# Substitutions in a nanobody designed against the addiction module toxin RelE

The target is the addiction module toxin RelE from Hyphomicrobiales.

Target sequence: MRAFKTKEFARTARKEGVAVDELRNVVKRTLGGKIDAELGAFLIKQRISQGKGGRRGAHRTIIVFNAKDRLVFVHLFGKSEKANLSTIEERAYKKAAKLIVGLTEDQVQALVHSREWIEIEDDGKEKGLSE

Starting nanobody (VHH), numbered sequentially along the chain: DVQLVESGGGLVQAGGSLRLSCAASGFTFSTYDMYWGRQAPGKGREWVSFIDDDGDDTAYASSVKGRFTISRDNAKNTLYLQMNNLKPEDTALYYCAKPRDPLKPFGSYSWGQGTQVTVSS

Backbone model:
């Protein structure tokens, strides 16, 4: 299983102070079958803990594409935003999900090379790569 | 270059109807999903409607569902929005939009200049 975030998701997560370790926790939970909500068409909602500054129980909701050998973080809801996609947003993400399922390994590598997708390394202990 | 030109806006009384058009050029219109969005004074831009590339799948904001109908004519490279039973709350600048990258919903769009719709009470 390879995990990625879109460039847009990465920018929003950085601005909102969402640590990459929280994204790694989501990957582990998803691989373990712990999915907070299924939206269909390989899209799931997951909650992440935002424990910065010692806040307990603060959570953010994200949309993740989850299919085959890939997991892609695509949307972070704003902290005061309702955690539901509108009908139009849901249609747009479902169309994107169908395209993502069809990408070849070479096409995925092209997205990573161009920095449109950023790979999330497992724990990163020895290699320490981020972004 | 991608161009999207909206037309058909105007002033109309509440309960009235308008039909908006969006003339598209500079890309293969029939292969792209298309959107209508709007921006009311003092508010952020919101999505109004969606139609897929062949016209079979549509979606609407809850505030307009049942009153607005999106359609397209791929032979004429034109997107339409039929707006019925208009309300003062529908007053806005209306834009059509084309996704730049279908893998990144709402990441980047080509937008038209917009057409003003004003609904008087």
């Amino acid at each position: 299983m390879r995990a990625f975030k879109t460039k847009e998701f990465a920018r929003t997560a950085r601005k909102e102070g969402v640590a990459v370790d929280e994204l790694r926790n989501v990957v582990k939970r998803t691989l373990g079958g712990k999915i907070d909500a299924e939206l269909g068409a390989f899209l799931i909602k997951q909650r992440i803990s935002q424990g910065k500054g010692g806040r307990r129980g603060a959570h953010r909701t994200i949309i993740v594409f989850n299919a085959k050998d890939r997991l892609v973080f695509v949307h972070l809801f704003g902290k005061s935003e309702k955690a539901n996609l509108s009908t139009i947003e849901e249609r747009a993400y479902k169309k994107a999900a169908k395209l993502i399922v069809g990408l070849t390994e070479d096409q995925v590598q092209a997205l990573v090379h161009s920095r449109e997708w950023i790979e999330i390394e497992d724990d990163g202990k020895e290699k320490g790569l981020s972004e | 270059d991608v161009q999207l030109v909206e037309s058909g806006g105007g002033l109309v009384q509440a309960g009235g109807s308008l039909r908006l058009s969006c003339a598209a050029s500079g890309f293969t219109f029939s292969t792209y999903d298309m959107y209508w969005g709007r921006q009311a004074p003092g508010k952020g831009r919101e999505w109004v409607s969606f139609i897929d590339d062949d016209g079979d799948d549509t979606a609407y904001a809850s505030s307009v569902k049942g009153r607005f109908t999106i359609s397209r004519d791929n032979a004429k490279n034109t997107l339409y929005l039929q707006m019925n039973n208009l309300k003062p709350e529908d007053t806005a600048l209306y834009y059509c939009a084309k996704p730049r990258d279908p893998l990144k919903p709402f990441g980047s769009y080509s937008w038209g200049q917009g057409t003003q719709v004003t609904v008087s009470s």

All structures, gains and losses described here are computational predictions, not measurements.

Variant 1. The binder substitutions Phe50Asp and Phe106Ala give a large predicted loss against the starting design. Originally, Phe50 in CDR2 lies against target Ile88 and Arg91, while Phe106 in CDR3 covers Ile88, Glu89, Ala92 and Tyr93 on the same target helix. The variant cannot be placed reliably on RelE. Removing aromatic surface and putting a carboxylate near a hydrophobic patch could both be costly, but their effects are not separated.

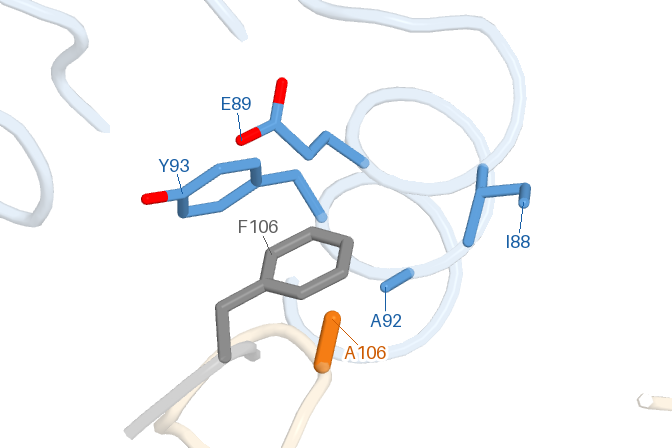
Binder Phe106Ala is shown near target Ile88, Glu89, Ala92 and Tyr93, with the old side chain gray, the new one orange and the target residues blue. Only one of the repeated predictions is pictured each time, with dashes for its possible hydrogen bonds; the text follows the consensus of the predictions, so the two can differ.

Variant 2. Ala59Leu with Pro102Ala produces a predicted loss relative to the starting design. Binder Ala59 in CDR2 sits against target Thr87, Ile88 and Arg91, and binder Pro102 in CDR3 touches target Leu99. The variant's binding mode is uncertain. Leucine may be too large for the space that alanine fills, or losing proline may loosen the loop.

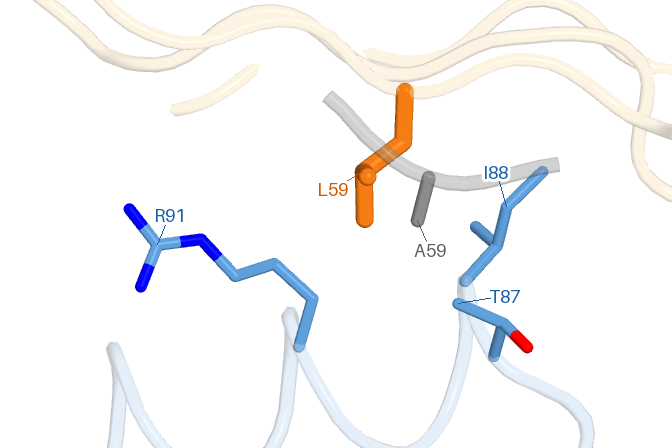
Binder Ala59Leu is shown with target Thr87, Ile88 and Arg91.

Variant 3. Phe106Gly and Gly107Lys, both in CDR3, yield a predicted gain and form the best design so far. Gly106 gives up the ring's contacts with the target helix and makes no consistent contact of its own. Lys107 rests against target Glu8, which glycine only grazed. The added contact may help, or glycine at 106 may let the loop settle more comfortably; the contacts alone do not explain why the ring is dispensable.

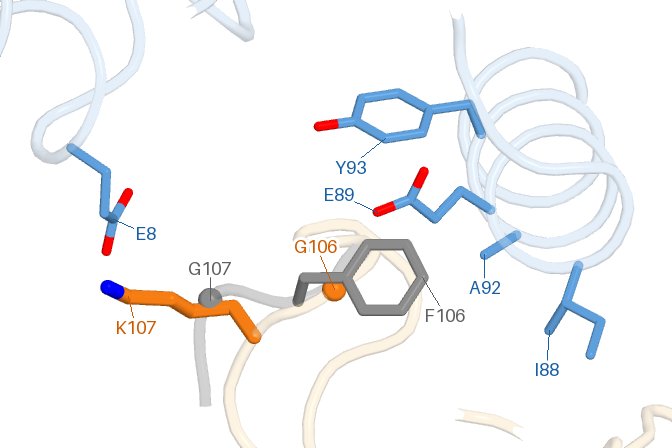
Binder Phe106Gly and Gly107Lys are shown with target Glu8, Ile88, Glu89, Ala92 and Tyr93.

Variant 4. Tyr35Asp, in CDR1, causes a large predicted loss compared with variant 3. The tyrosine leans on target Ile88, and with aspartate there is no dependable model of the complex. Since this is the only substitution, it suggests that a short, charged side chain is a poor replacement for an aromatic ring beside this nonpolar residue.

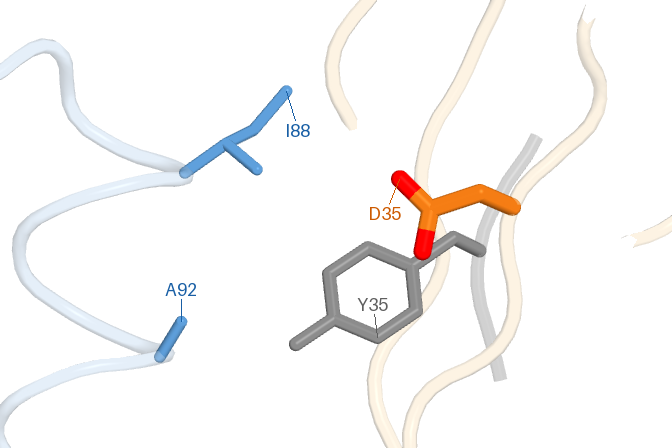
Binder Tyr35Asp is shown with target Ile88 and Ala92.

Variant 5. Combining Asp57Asn and Lys104Thr leads to a large predicted loss. In the best design so far, Asp57 in CDR2 lies against target Arg91 and forms a salt bridge with it, while Lys104 in CDR3 pairs with target Glu8 and Glu116. Neither neutral replacement can form a salt bridge, which may explain why the variant finds no well-defined position. The share of each substitution is unknown.

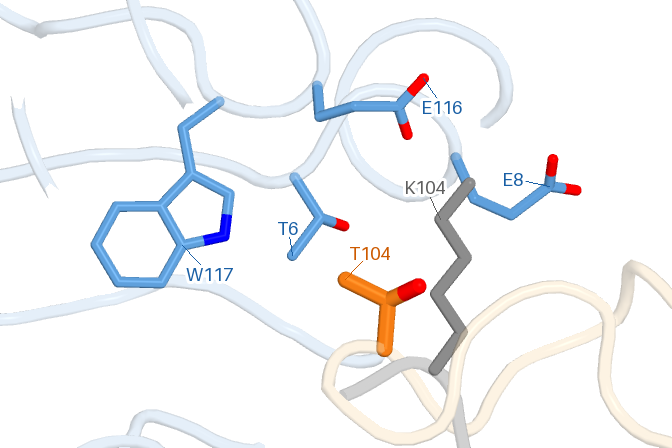
Binder Lys104Thr is shown with target Thr6, Glu8, Glu116 and Trp117.

Variant 6. For Tyr35Trp with Pro105Val, the predicted loss is large. Binder Tyr35 contacts target Ile88, and Pro105 in CDR3 nestles against target Ala92, Tyr93 and Ala96. Both replacements are hydrophobic, yet no reliable complex emerges. Shape therefore seems to matter: tryptophan may crowd the helix, and valine lacks the ring with which proline restrains the backbone.

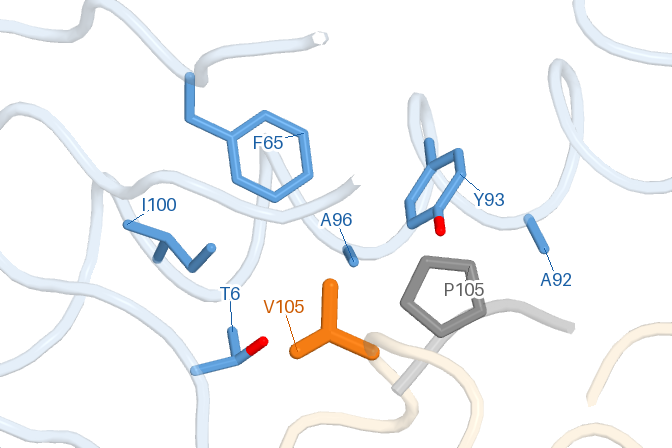
Binder Pro105Val is shown with target Thr6, Phe65, Ala92, Tyr93, Ala96 and Ile100.

Variant 7. Asp53Asn and Asp57Lys, both in CDR2, bring a large predicted loss, leaving variant 3 in place. Binder Asp53 only brushes target Lys95, whereas Asp57 is paired with target Arg91. The variant's placement is doubtful, but the substitutions remove negative charge opposite a basic stretch of helix. Repulsion between binder Lys57 and target Arg91 is a plausible contributor.

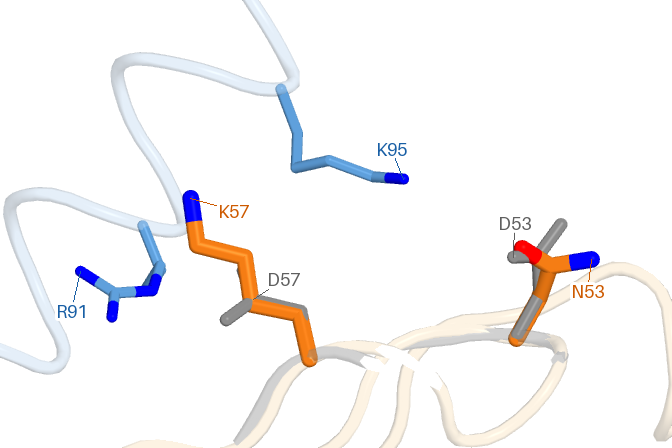
Binder Asp57Lys and Asp53Asn are shown with target Arg91 and Lys95, with the variant superimposed on the earlier design's pose.

Variant 8. Lys104Asn together with the reversion Lys107Gly gives a predicted gain, and both are carried forward. Asn104 still touches target Glu8 but lacks the lysine's salt bridges to Glu8 and Glu116, and Gly107 scarcely reaches Glu8. Elsewhere, binder Asp52 gains a salt bridge to target Lys95, and the backbone of binder Thr58 hydrogen-bonds to target Arg91. Binder Pro102 leaves target Leu99, and binder Asp101 comes near the like-charged target Glu116. Better seating of CDR2 may outweigh these costs. The reversion also suggests that Lys107 is not needed.

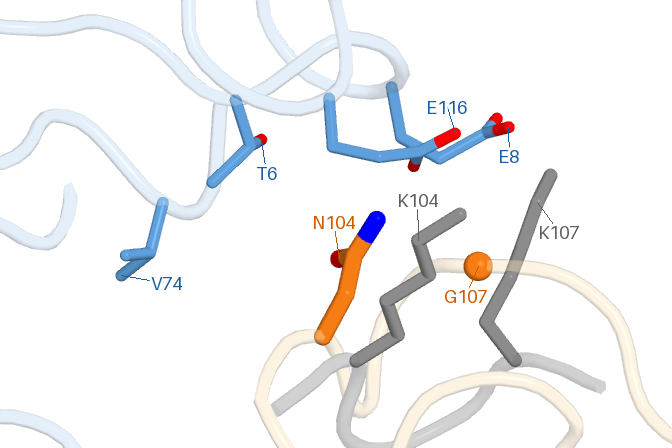
Binder Lys104Asn and Lys107Gly are shown with target Thr6, Glu8, Val74 and Glu116.

Variant 9. Asp57Ser plus Asn104Glu results in a large predicted loss against variant 8. Ser57 offers target Arg91 a hydrogen bond in place of a salt bridge. Glu104 touches target Thr6 and Glu8, but brings its negative charge close to Glu8 and Glu116. The links from binder Asp52 and Thr58 to target Lys95 and Arg91 also disappear. Reduced attraction at one site and repulsion at the other could both contribute.

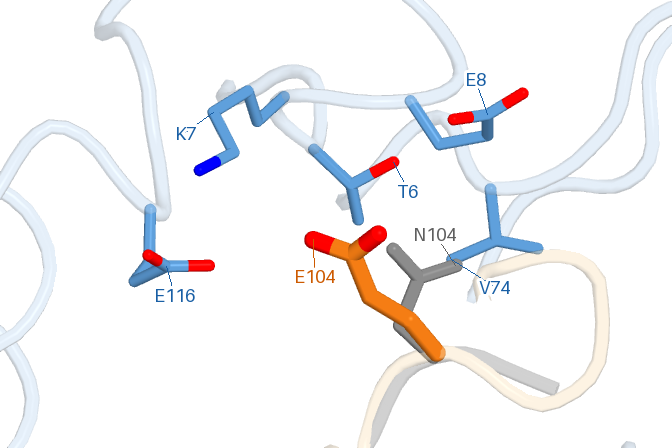
Binder Asn104Glu is shown with target Thr6, Lys7, Glu8, Val74 and Glu116.

Variant 10. Asn104Asp alone produces a predicted gain, giving a new best design so far. Where asparagine simply rested on target Glu8, aspartate lies against target Thr6 and hydrogen-bonds to the backbone of Glu8. A short carboxylate is a good acceptor for a backbone NH, and this local fit appears to outweigh the acidic surroundings. Judging by the neighbouring side-chain charges alone would miss it.

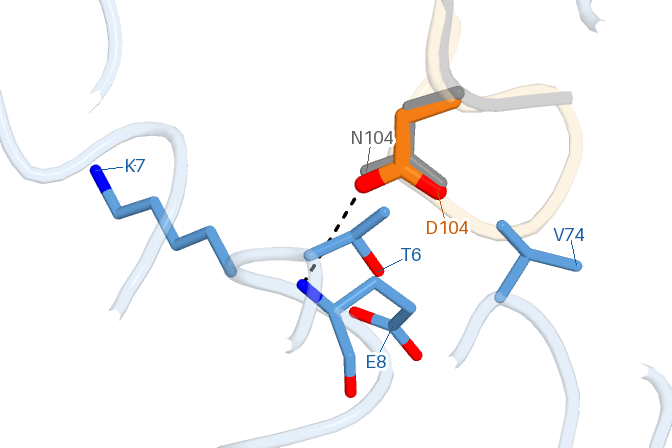
Binder Asn104Asp is shown with target Thr6, Lys7, Glu8 and Val74.

Variant 11. With Pro105Ile and Gly107His, there is a large predicted loss relative to variant 10. Binder Pro105 had fitted against target Ala92, Tyr93 and Ala96, and Gly107 had made only glancing contact with target Glu8. The new contacts cannot be assigned with confidence. As in variant 6, a branched residue in place of proline may distort CDR3, although neither variant tests that substitution alone.

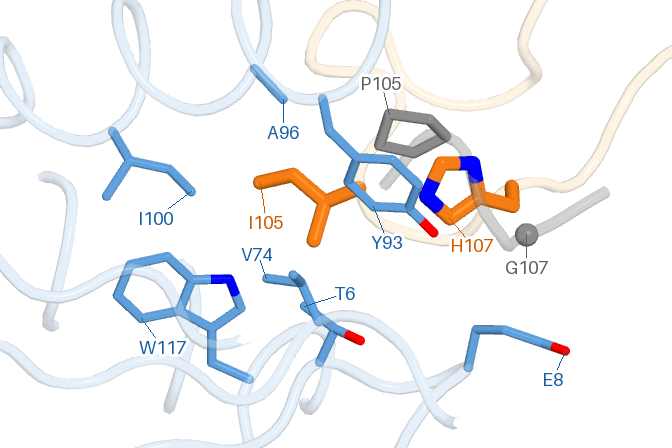
Binder Pro105Ile and Gly107His are overlaid on the earlier design's pose, with target residues including Glu8, Tyr93, Ala96 and Ile100.

Variant 12. Asp101Asn, in CDR3, delivers a predicted gain and is kept in the best design so far. The aspartate sat close to the negative charge of Glu116, in a target loop, whereas asparagine hydrogen-bonds to that residue. An amide of nearly the same size thus seems to turn repulsion into attraction. The gain comes even though binder Asp104 now lies near target Glu116.

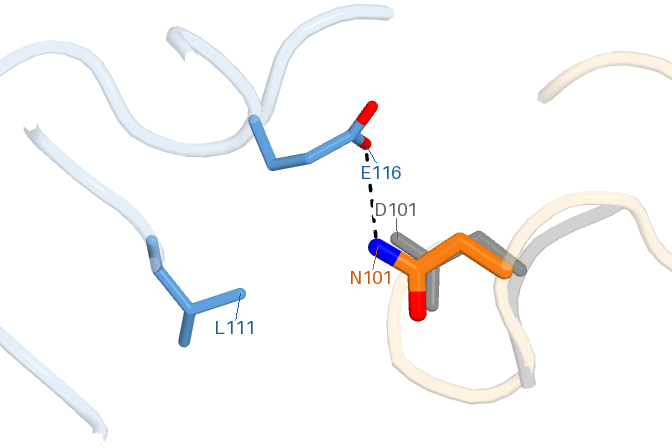
Binder Asp101Asn is shown with target Leu111 and Glu116.

Variant 13. Asp104Leu incurs a large predicted loss against variant 12. Leucine touches target Glu116 without charge repulsion, but gives up the contact with target Thr6 and the hydrogen bond to the Glu8 backbone. Binder Arg100 loses its salt bridge to target Glu116, along with an unfavorable approach to target Lys7, and binder Phe50 parts from target Ala92. Aspartate may therefore help position the surrounding loop as well as making its own bond.

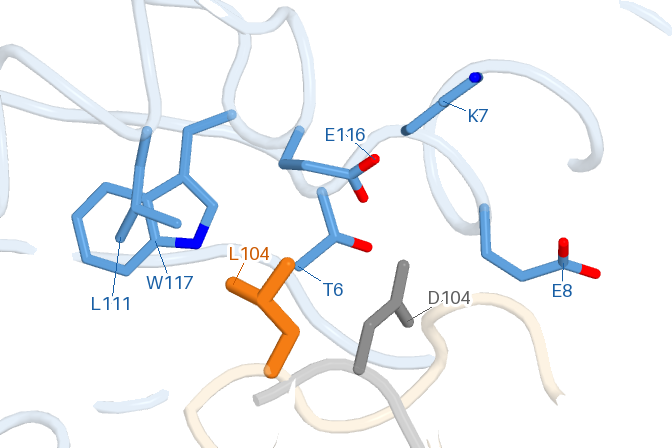
Binder Asp104Leu is shown with target Thr6, Lys7, Glu8, Leu111, Glu116 and Trp117.

Variant 14. Pairing Asp52Trp with Asp104Lys gives a large predicted loss. Trp52 in CDR2 lies against target Lys95 but cannot reproduce the aspartate's salt bridge. Lys104 pairs with target Glu116 and abandons Thr6 and the Glu8 backbone, while binder Arg100 loses its own bridge to Glu116. The new charge pair apparently fails to repay what the two substitutions remove.

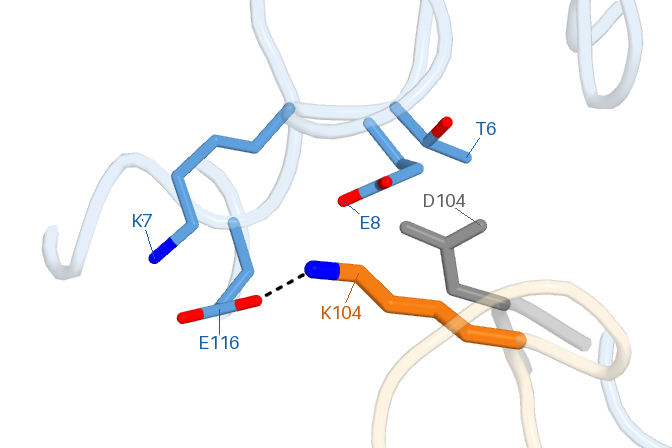
Binder Asp104Lys is shown with target Thr6, Lys7, Glu8 and Glu116.

Variant 15. Asp104Asn and Gly106Phe, each restoring an earlier residue, amount to a large predicted loss. Asn104 hydrogen-bonds to target Glu8 but no longer touches Thr6. Phe106 meets target Val74, Tyr93 and Ala96, replacing a hydrogen bond that the Gly106 backbone makes to Tyr93 in the best design so far. The salt bridges from binder Asp52 to target Lys95 and from binder Arg100 to target Glu116 are lost. Variant 10 already favors aspartate over asparagine, so the ring cannot be assigned the whole effect.

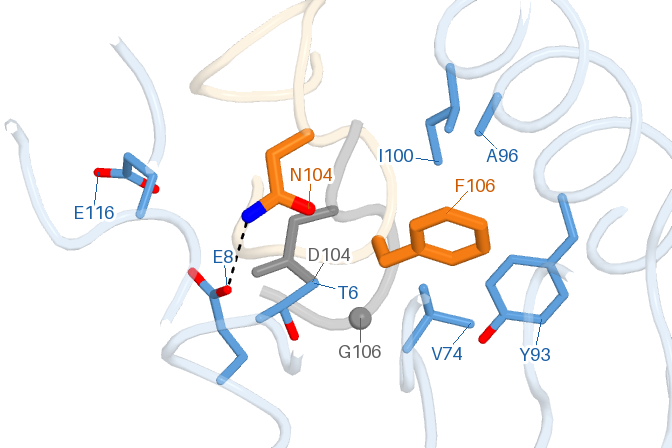
Binder Asp104Asn and Gly106Phe are shown with target residues including Thr6, Glu8, Val74, Tyr93 and Ala96.

Variant 16. Gly106Ile by itself causes a large predicted loss. Isoleucine contacts target Glu89 and Tyr93, but the backbone hydrogen bond to Tyr93 is gone. Binder Asp104 now rests on target Glu8 without bonding to its backbone. Neither its separation from target Glu116 nor added contact between binder Asp33 and target Lys95 compensates. A bulky side chain at 106 probably prevents the loop conformation that supports these hydrogen bonds.

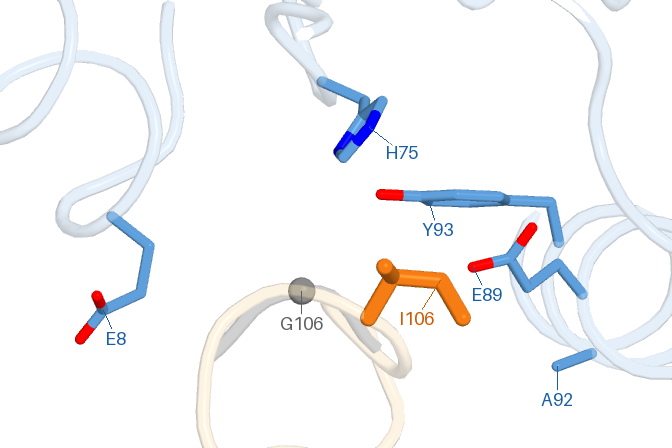
Binder Gly106Ile is shown with target Glu8, His75, Glu89, Ala92 and Tyr93.

Variant 17. For Asp104Ser, a loss is predicted relative to variant 12. Serine only skims target Thr6 and makes no bond to the Glu8 backbone. Binder Arg100 again moves away from target Lys7 and loses its salt bridge to Glu116. A small polar residue appears less disruptive here than leucine, but does not replace the carboxylate.

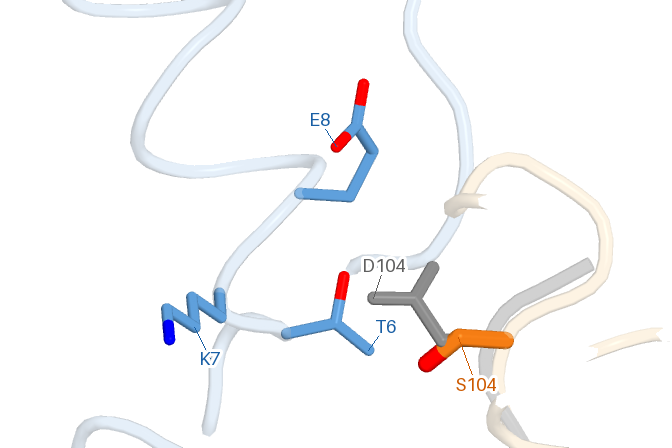
Binder Asp104Ser is shown with target Thr6, Lys7 and Glu8.

The best design overall is variant 12, which differs from the start by Asp101Asn, Lys104Asp and Phe106Gly. Its predicted gain over the starting design is large, and its interface is modelled with confidence.

Final sequence: DVQLVESGGGLVQAGGSLRLSCAASGFTFSTYDMYWGRQAPGKGREWVSFIDDDGDDTAYASSVKGRFTISRDNAKNTLYLQMNNLKPEDTALYYCAKPRNPLDPGGSYSWGQGTQVTVSS

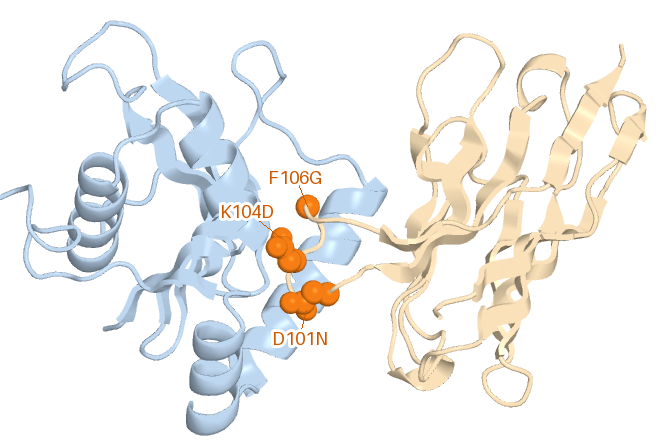
The whole final complex is shown with the target pale blue, the binder pale orange and the side chains that differ from the start as orange spheres.

Along the target helix from Thr87 to Leu99, the predictions favor close-fitting nonpolar contacts combined with acidic side chains. Binder Tyr35, Trp47 and Ala59 cover target Ile88, and binder Phe50 lies on target Arg91 and Ala92. Binder Pro105 fits against target Ala92, Tyr93 and Ala96, while binder Leu103 reaches target Leu99 and Leu111. Target Arg91 is met by binder Asp57 and the Thr58 backbone, and target Lys95 by binder Asp33, Asp52 and Asp53. Of these positions only 35 is tested alone, so the others rest on modelled contacts or paired substitutions.

In CDR3, the predictions favor well-placed hydrogen bonds over added bulk: a neutral amide at 101 for target Glu116, aspartate at 104 for the backbone of target Glu8, and glycine at 106 beside target Tyr93, with binder Arg100 able to pair with target Glu116. They argue against an acid at binder positions 35 or 101, any tested replacement of Asp104, and a bulky residue at 106. With less certainty, they also disfavor replacing Pro105, enlarging Ala59 or removing the acidic side chains of CDR2.